# Mutating a nanobody against an iron-only hydrogenase system regulator

An isoleucine stands out among the charged and polar side chains on one helix of this target, an iron-only hydrogenase system regulator from Bacteroidota. That helix and a neighbouring strand form the site.

Target sequence: MKRRILGISVSNQRKVAEKVQKILTTYGCSIRTRLGLNETDDDTESGGLILLELIGDENEWIRLESELSAIEHTELKRMDFSS

Starting nanobody: EVQLVESGGGVVQPGGSLRLSCAASGFTDNNRDMYWYRQAAGIERELIASIGDDDSTYYVDSVKGRFTISRDNSENTMYLQMNSLRAEDTGLYYCAKMKILPDPDSGITEILGFVWGQGTLVTVSS

Predicted structure:
């Protein structure tokens, strides 16, 4: 059974955070674990990292990845584990 | 230069058949996953079929039993055989593939984005 971890690095959260959050909400049924890292409270800080553990339908994973990859100021990486 | 080129669309009567082709070129990764999407007027593109690296196939319920996805042994060309076509199947058909950059040292893959073909139009009308 394939397990997928998806990493989303955001270099300008102020510009794109609403778009990213909307997408994550839309695909919420495909996300078992969501972890936000490197958040700052300084309004001059613009970076963040989101880690997702994906579940369910691999075709939904691809749609999520496609939508996230279209957002400026994001970098996507994934790690697949197989049984 | 990464490229996907669809062909085989056309005008057909309800109940008819068409076979779509998608030729892929310029990909430097080993990802063999490929997808067919469909876009009806005024609607976002929807996934209708996929073929995975292990040749496993997926179909949405609306096309299951009528459409068959396949690819040739060279794995440069994917096909969609569409039978028993209905008016609802009218739309622009796209093939798609995720462009990726694997790192064999870390096991981490960078996702560079979906690559789309130009689309091929299928019109089902009486």
């Amino acid at each position: 059974m394939k397990r997928r971890i998806l990493g989303i690095s955001v270099s300008n959260q102020r510009k794109v955070a609403e778009k990213v959050q909307k997408i994550l909400t839309t695909y919420g049924c495909s996300i078992r674990t969501r972890l936000g890292l490197n958040e700052t409270d300084d309004d001059t800080e613009s970076g963040g990292l989101i880690l997702l553990e994906l579940i369910g339908d691999e075709n939904e994973w691809i749609r999520l990845e496609s939508e996230l990859s279209a957002i400026e100021h994001t970098e996507l990486k994934r790690m697949d584990f197989s049984s | 230069e990464v490229q996907l080129v669809e062909s085989g669309g056309g005008v057909v009567q309800p109940g008819g058949s068409l076979r779509l082709s998608c030729a892929a070129s310029g990909f430097t990764d080993n990802n063999r996953d490929m997808y067919w999407y469909r876009q009806a007027a005024g609607i976002e593109r929807e996934l209708i079929a996929s073929i995975g690296d292990d040749d496993s196939t997926y179909y949405v319920d609306s096309v299951k039993g009528r459409f068959t996805i396949s690819r040739d042994n060279s794995e440069n060309t994917m096909y969609l055989q569409m039978n028993s076509l209905r008016a609802e199947d009218t739309g622009l058909y796209y093939c798609a593939k995720m462009k990726i950059l694997p790192d064999p040292d870390s096991g981490i893959t960078e996702i560079l984005g979906f690559v789309w073909g130009q689309g091929t139009l299928v019109t089902v009308s009486s």

Numbering is sequential along each chain and follows no antibody scheme. Every structure and binding effect here is computed, not measured.

The isoleucine is target I62, initially covered by binder Y35 and F114. The binder's CDR2 meets target N59, while CDR3 runs along target L76 to M79. Each mutant is made from the incumbent, meaning the best design so far, and compared with it.

## 1. I100W

Binder I100, in CDR3, only grazes target R78. With I100W introduced, predicted affinity falls. No reliable bound arrangement emerges, so there are no new contacts to read, though an indole may be too bulky here.

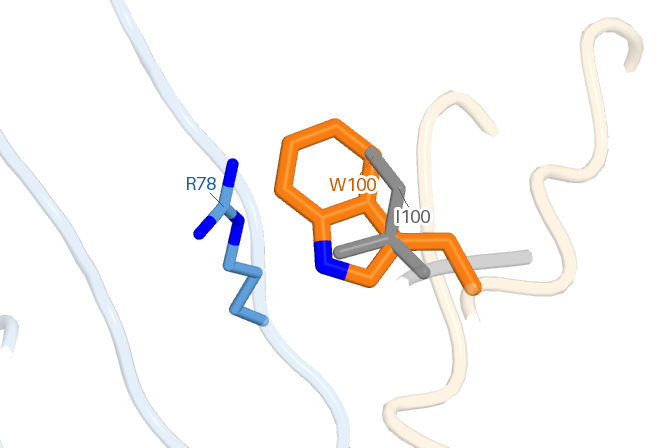
I100W beside target R78, with the old side chain gray, the new one orange and the target blue. Only one of the repeated predictions is pictured each time, with dashes for its possible hydrogen bonds; the description keeps to bonds found in a majority of the models.

## 2. M98L

Binder M98, also in CDR3, lies just within reach of target I62, E65 and S66. For the M98L mutant, predicted binding deteriorates. The nanobody cannot be placed with confidence. Perhaps branched leucine fits these particular surroundings less easily than flexible methionine.

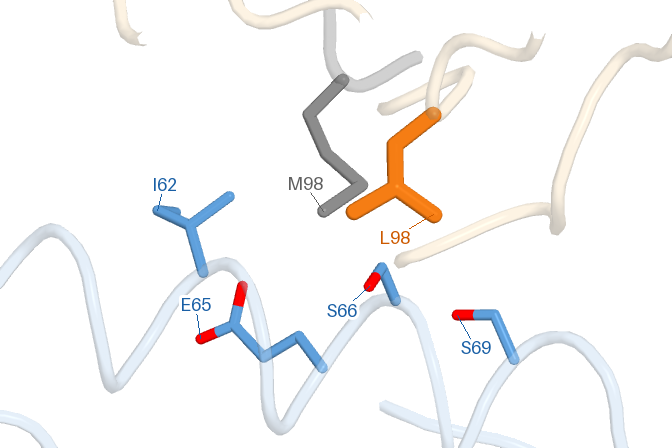
M98L with target I62, E65, S66 and S69.

## 3. Y58F

Binder Y58, in CDR2, rests against target N59. Y58F appears inconsequential for predicted binding. Phenylalanine keeps the contact, suggesting that the hydroxyl adds little. The starting design remains the incumbent.

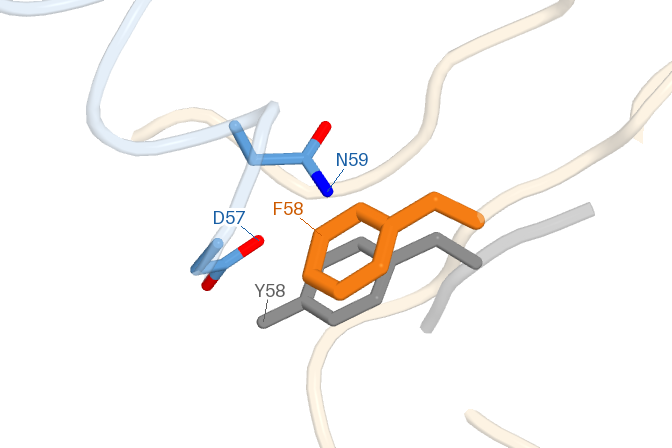
Y58F with target D57 and N59.

## 4. T109V and F114R

In CDR3, binder T109 lies against target R78 and shares a backbone hydrogen bond with it, while binder F114 covers target I62 and S66. Evaluated together, T109V and F114R hurt modelled binding. No dependable complex results. Putting a charge beside an isoleucine could be costly, but neither mutation can be blamed alone.

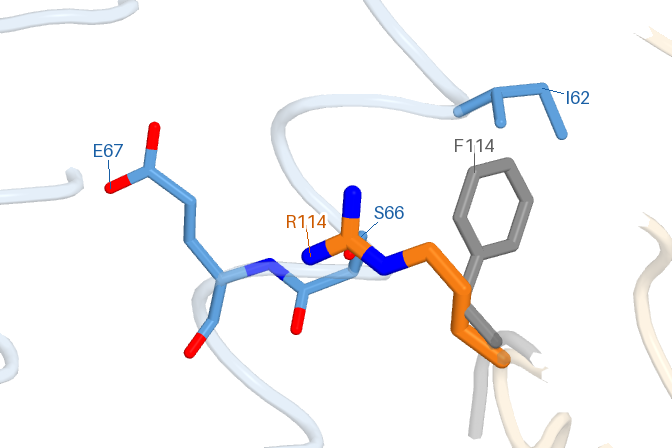
F114R overlaid on the earlier pose, with target I62, S66 and E67.

## 5. T109R

This mutant changes only binder T109, the backbone partner of target R78. With T109R introduced, computed affinity drops. The binding geometry becomes uncertain. Repulsion from target K77 and R78 is plausible, as is a cost for losing threonine, whose branching favors an extended backbone.

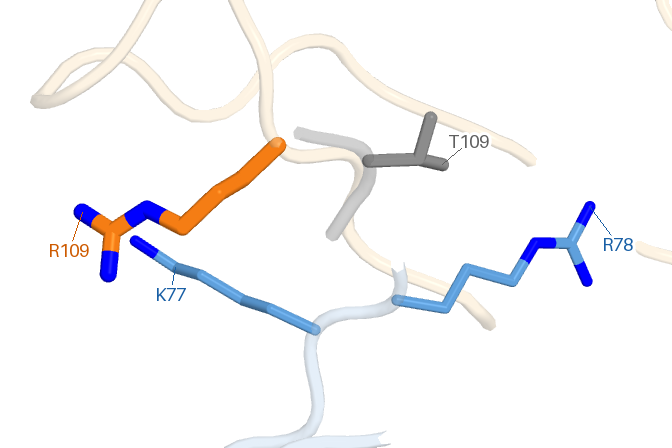
T109R overlaid on the earlier pose, with target K77 and R78.

## 6. S50F

Binder S50, in CDR2, hydrogen-bonds to target N59. For S50F, binding is expected to weaken. The prediction settles on no clear pose. Phenylalanine has no hydroxyl to offer and probably needs more room than this spot provides.

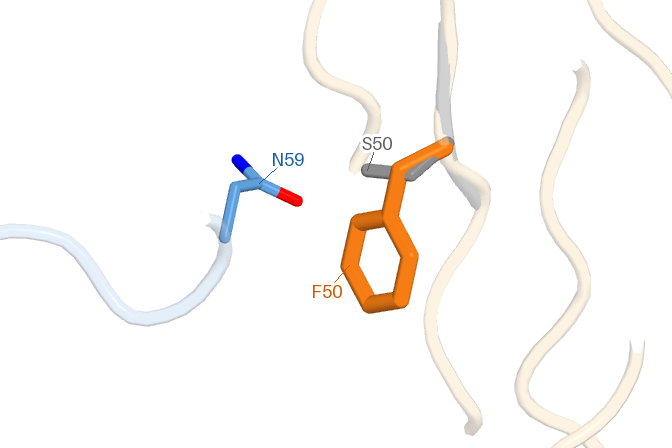
S50F overlaid on the earlier pose, with target N59.

## 7. F114L

The ring of binder F114 sits on target I62 and S66. F114L appears highly beneficial to predicted binding, and this mutant becomes the incumbent.

Leucine contacts target S66, S69 and A70, farther along the helix. Binder D33 now reaches target I62, and binder Y35 gains a hydrogen bond to the I62 backbone and contact with S66. Binder Y58 leaves target N59, and binder I111 leaves target R78. The smaller hydrophobic side chain probably lets CDR1 settle against the helix, so much of the benefit may arise away from the mutation.

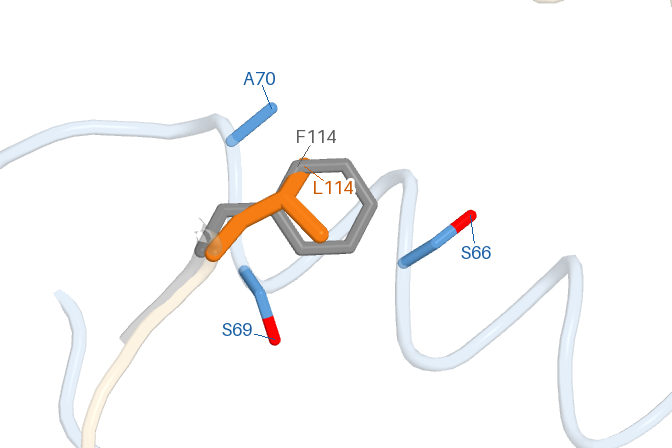
F114L with target S66, S69 and A70, the earlier binder overlaid on the mutant's pose.

## 8. T109W

Binder T109 still touches target R78 and pairs with its backbone. On evaluation, T109W hurts modelled binding badly. No trustworthy pose is found. Although the hydrogen bond belongs to the backbone, a large side chain could disturb the geometry it needs.

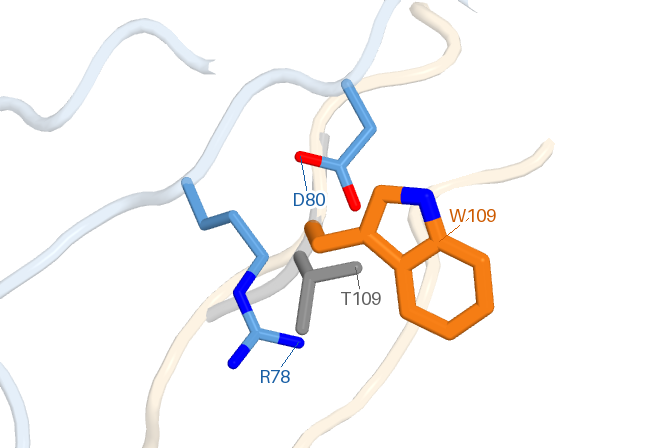
T109W with target R78 and D80.

## 9. D33L

Binder D33, in CDR1, leans on target I62. With D33L introduced, predicted affinity falls sharply. Leucine keeps that contact, and binder M98 and I111 gain contacts with target S66 and R78 respectively, but binder Y37 loses a hydrogen bond to target E67. The position may need a short polar residue despite its hydrophobic neighbour, though the contacts hardly explain so large a drop.

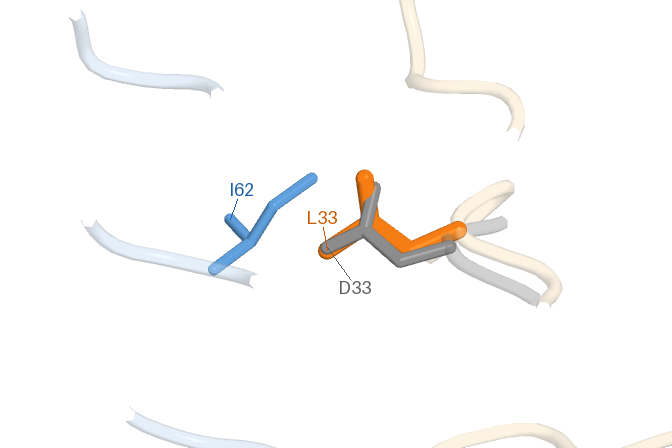
D33L with target I62.

## 10. Y58F

In the incumbent, binder Y58 lies against target R63. For Y58F, predicted binding persists essentially unchanged, and tyrosine stays. The ring still meets R63, so the hydroxyl again seems dispensable. The bond from binder Y37 to target E67 disappears here too, which argues against it as the sole explanation for D33L.

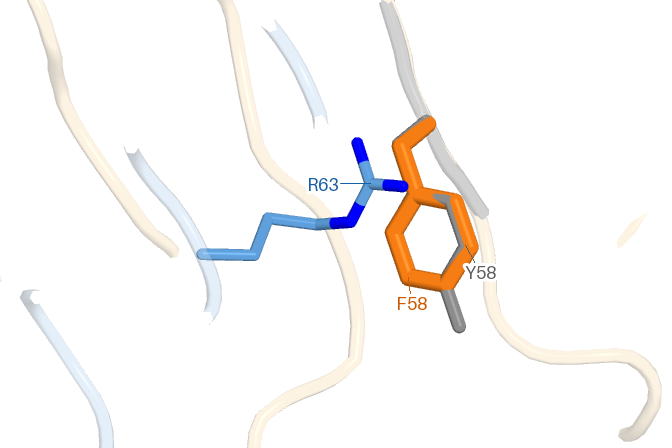
Y58F with target R63.

## 11. I111W

Binder I111, in CDR3, nestles against target E65 and L76 and forms a backbone hydrogen bond with L76. I111W appears severely detrimental to computed binding.

Tryptophan keeps those interactions and adds target K77 and R78, while binder G107 pairs with the backbone of target D80. Binder M98 moves from target E65 to S69, and binder Y37 and S50 lose target E67 and R63 respectively. The bulky ring may gain strand contact at the expense of fit on the helix.

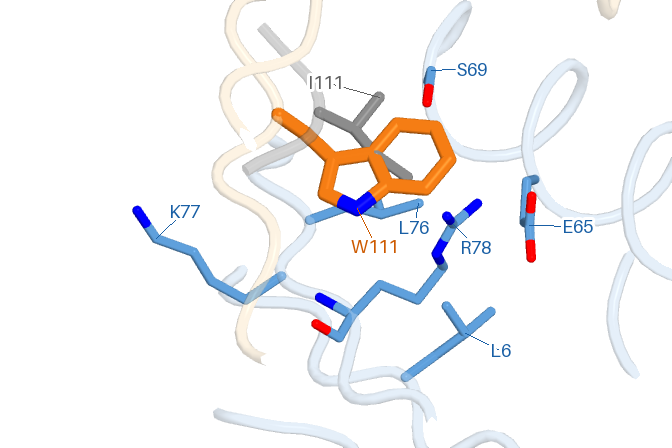
I111W with target L6, E65, S69, L76, K77 and R78.

## 12. G52K and T109N

Binder G52, in CDR2, skims target N59 and I62, while binder T109 pairs with target R78. Tested jointly, G52K and T109N hurt predicted binding.

Lysine forms a salt bridge with target E58, and asparagine keeps the backbone bond to R78 but loses the packing. The pose shifts, undoing the bond from binder Y35 to target I62 and other CDR1 contacts, while binder L47 and Y58 reach target N59. That shift may outweigh the salt bridge, but the two mutations cannot be separated.

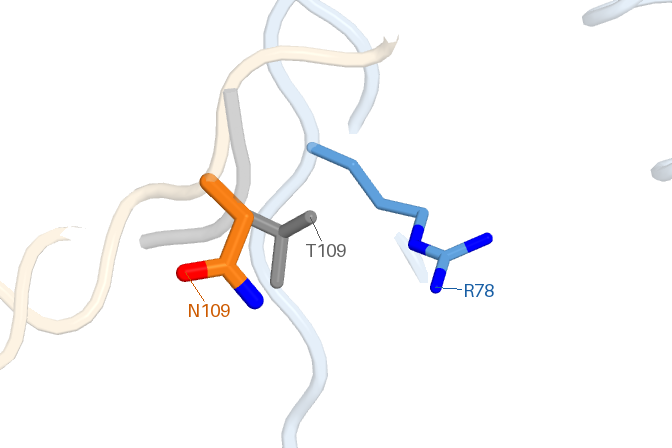
T109N with target R78.

## 13. M98L

Binder M98 now rests on target E65. With M98L introduced, predicted affinity rises, and the mutation joins F114L in the incumbent. Leucine only brushes target E65, S66 and S69, but binder W116 gains contact with target A70. The same mutation was unfavorable in the starting design, so its value depends on F114L, perhaps because the resettled interface suits a shorter side chain.

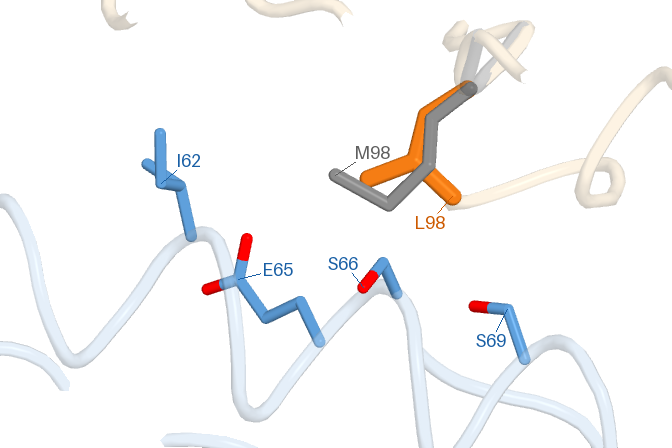
M98L with target I62, E65, S66 and S69.

## 14. G52A and I100L

Binder G52 has only marginal contact with target N59 and I62, as does binder I100 with target R78. For the G52A and I100L double mutant, predicted binding improves, and both are carried forward.

Alanine fits against target E58 and N59, while leucine still just grazes R78. Binder S50 trades contact with target R63 for hydrogen bonds to N59. Against that, binder D53 approaches the like-charged target E58, binder E44 loses a salt bridge to target K19, and binder L47 leaves target E67. The contacts suggest a snugger CDR2, though neither mutation is tested alone.

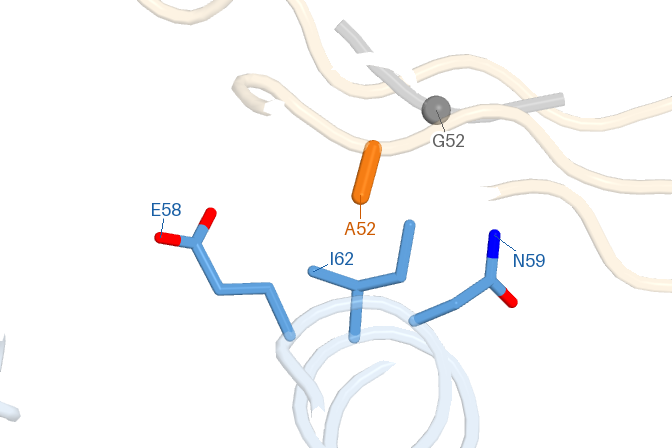
G52A with target E58, N59 and I62.

## 15. S50Q

Binder S50 now holds target N59 through backbone and side-chain hydrogen bonds. S50Q appears detrimental to modelled binding. Glutamine bonds to target R63 and the N59 backbone, but binder Y35 loses its packing on target I62, and binder A52 on target E58. As with phenylalanine, the replacement is probably too large.

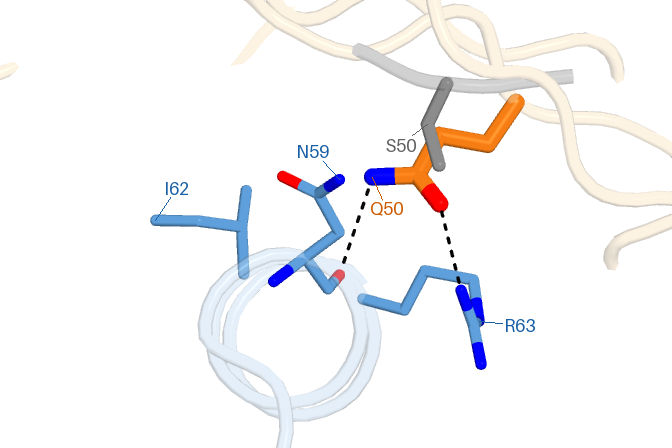
S50Q with target N59, I62 and R63.

## 16. D33Y

Binder D33 remains against target I62. When evaluated, D33Y greatly hurts predicted binding. Tyrosine touches I62 and hydrogen-bonds to target N59, but binder S50 loses its bonds to N59 and binder Y35 its packing on I62. The ring seems to displace useful neighbours. Taken with D33L, this suggests that aspartate's small size or charge matters.

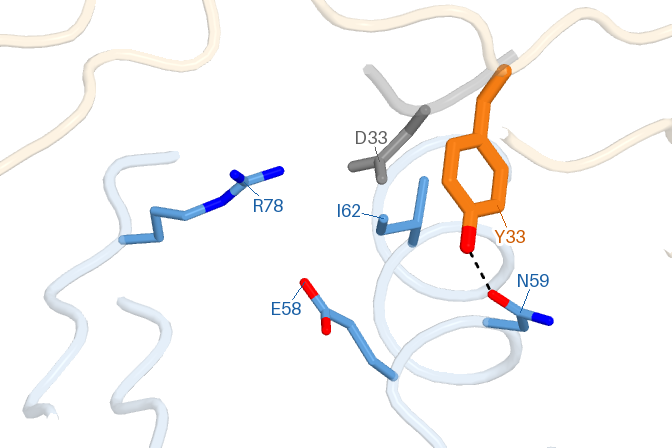
D33Y with target E58, N59, I62 and R78.

## 17. D55G

Binder D55, in CDR2, has no lasting contact with the target. With D55G introduced, computed affinity holds steady. Glycine makes no consistent contact either, which likely explains the indifference. The incumbent keeps its aspartate.

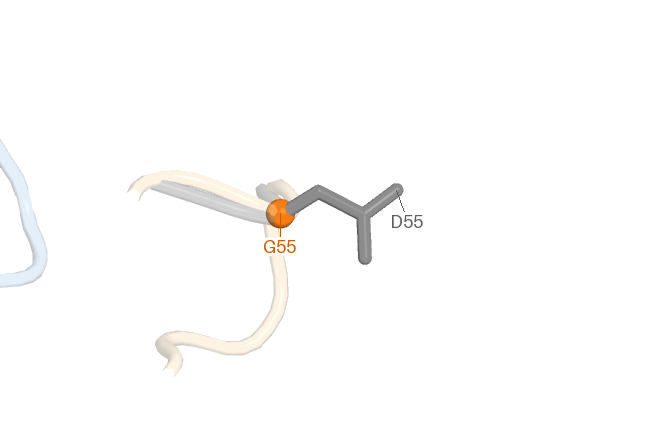
D55G, with no target residue near enough to draw.

## 18. I111W

Binder I111 now touches target E65, L76 and R78, with its backbone bond to L76 intact. For I111W in this background, predicted binding deteriorates steeply. This time no convincing complex forms. Large losses in both backgrounds suggest that the position has a size limit.

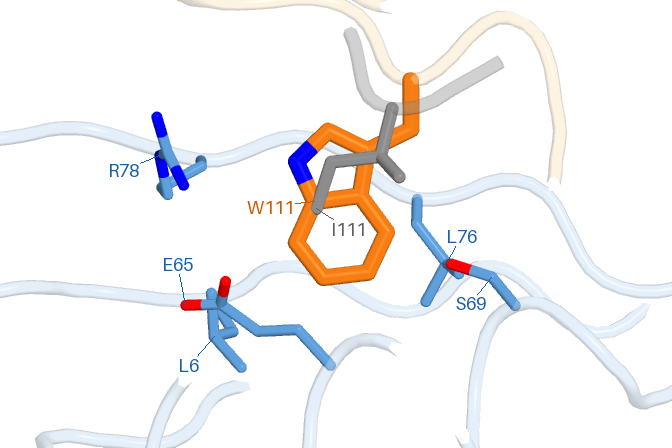
I111W with target L6, E65, S69, L76 and R78.

## The resulting design and what the target wants

The best design is mutant 14, which carries G52A, M98L, I100L and F114L. It is predicted to bind far better than the starting nanobody, and its interface is modelled with confidence.

Final sequence: EVQLVESGGGVVQPGGSLRLSCAASGFTDNNRDMYWYRQAAGIERELIASIADDDSTYYVDSVKGRFTISRDNSENTMYLQMNSLRAEDTGLYYCAKLKLLPDPDSGITEILGLVWGQGTLVTVSS

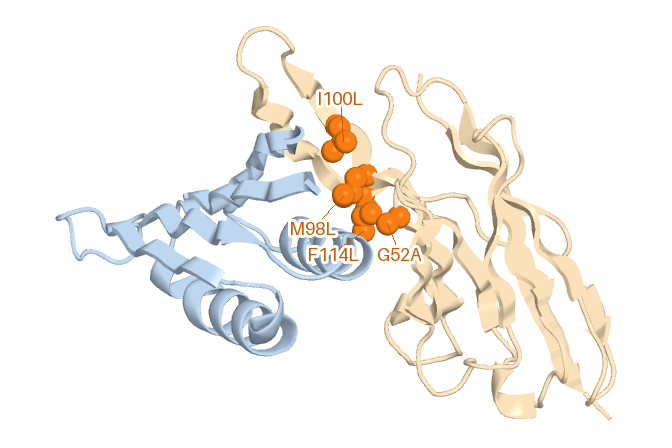
The final complex, with the target pale blue, the binder pale orange and side chains that differ from the start as orange spheres.

On the helix, the predictions favor a close fit. Binder D33 and Y35 cover target I62, and leucine is preferred over phenylalanine at binder 114, against target S66. Leucine at binder 98 helps once L114 is present. Around target N59, the favored binder residues are small: serine at 50 for hydrogen bonding, and alanine at 52, which was tested only alongside L100. Either tyrosine or phenylalanine serves at binder 58.

Along the strand, the predictions favor backbone pairing of binder T109 with target R78 and binder I111 with target L76, using compact, branched side chains. They disfavor tryptophan at binder 100, 109 or 111, arginine at 109, and larger replacements at 33 or 50, even when the bigger residue makes new contacts of its own.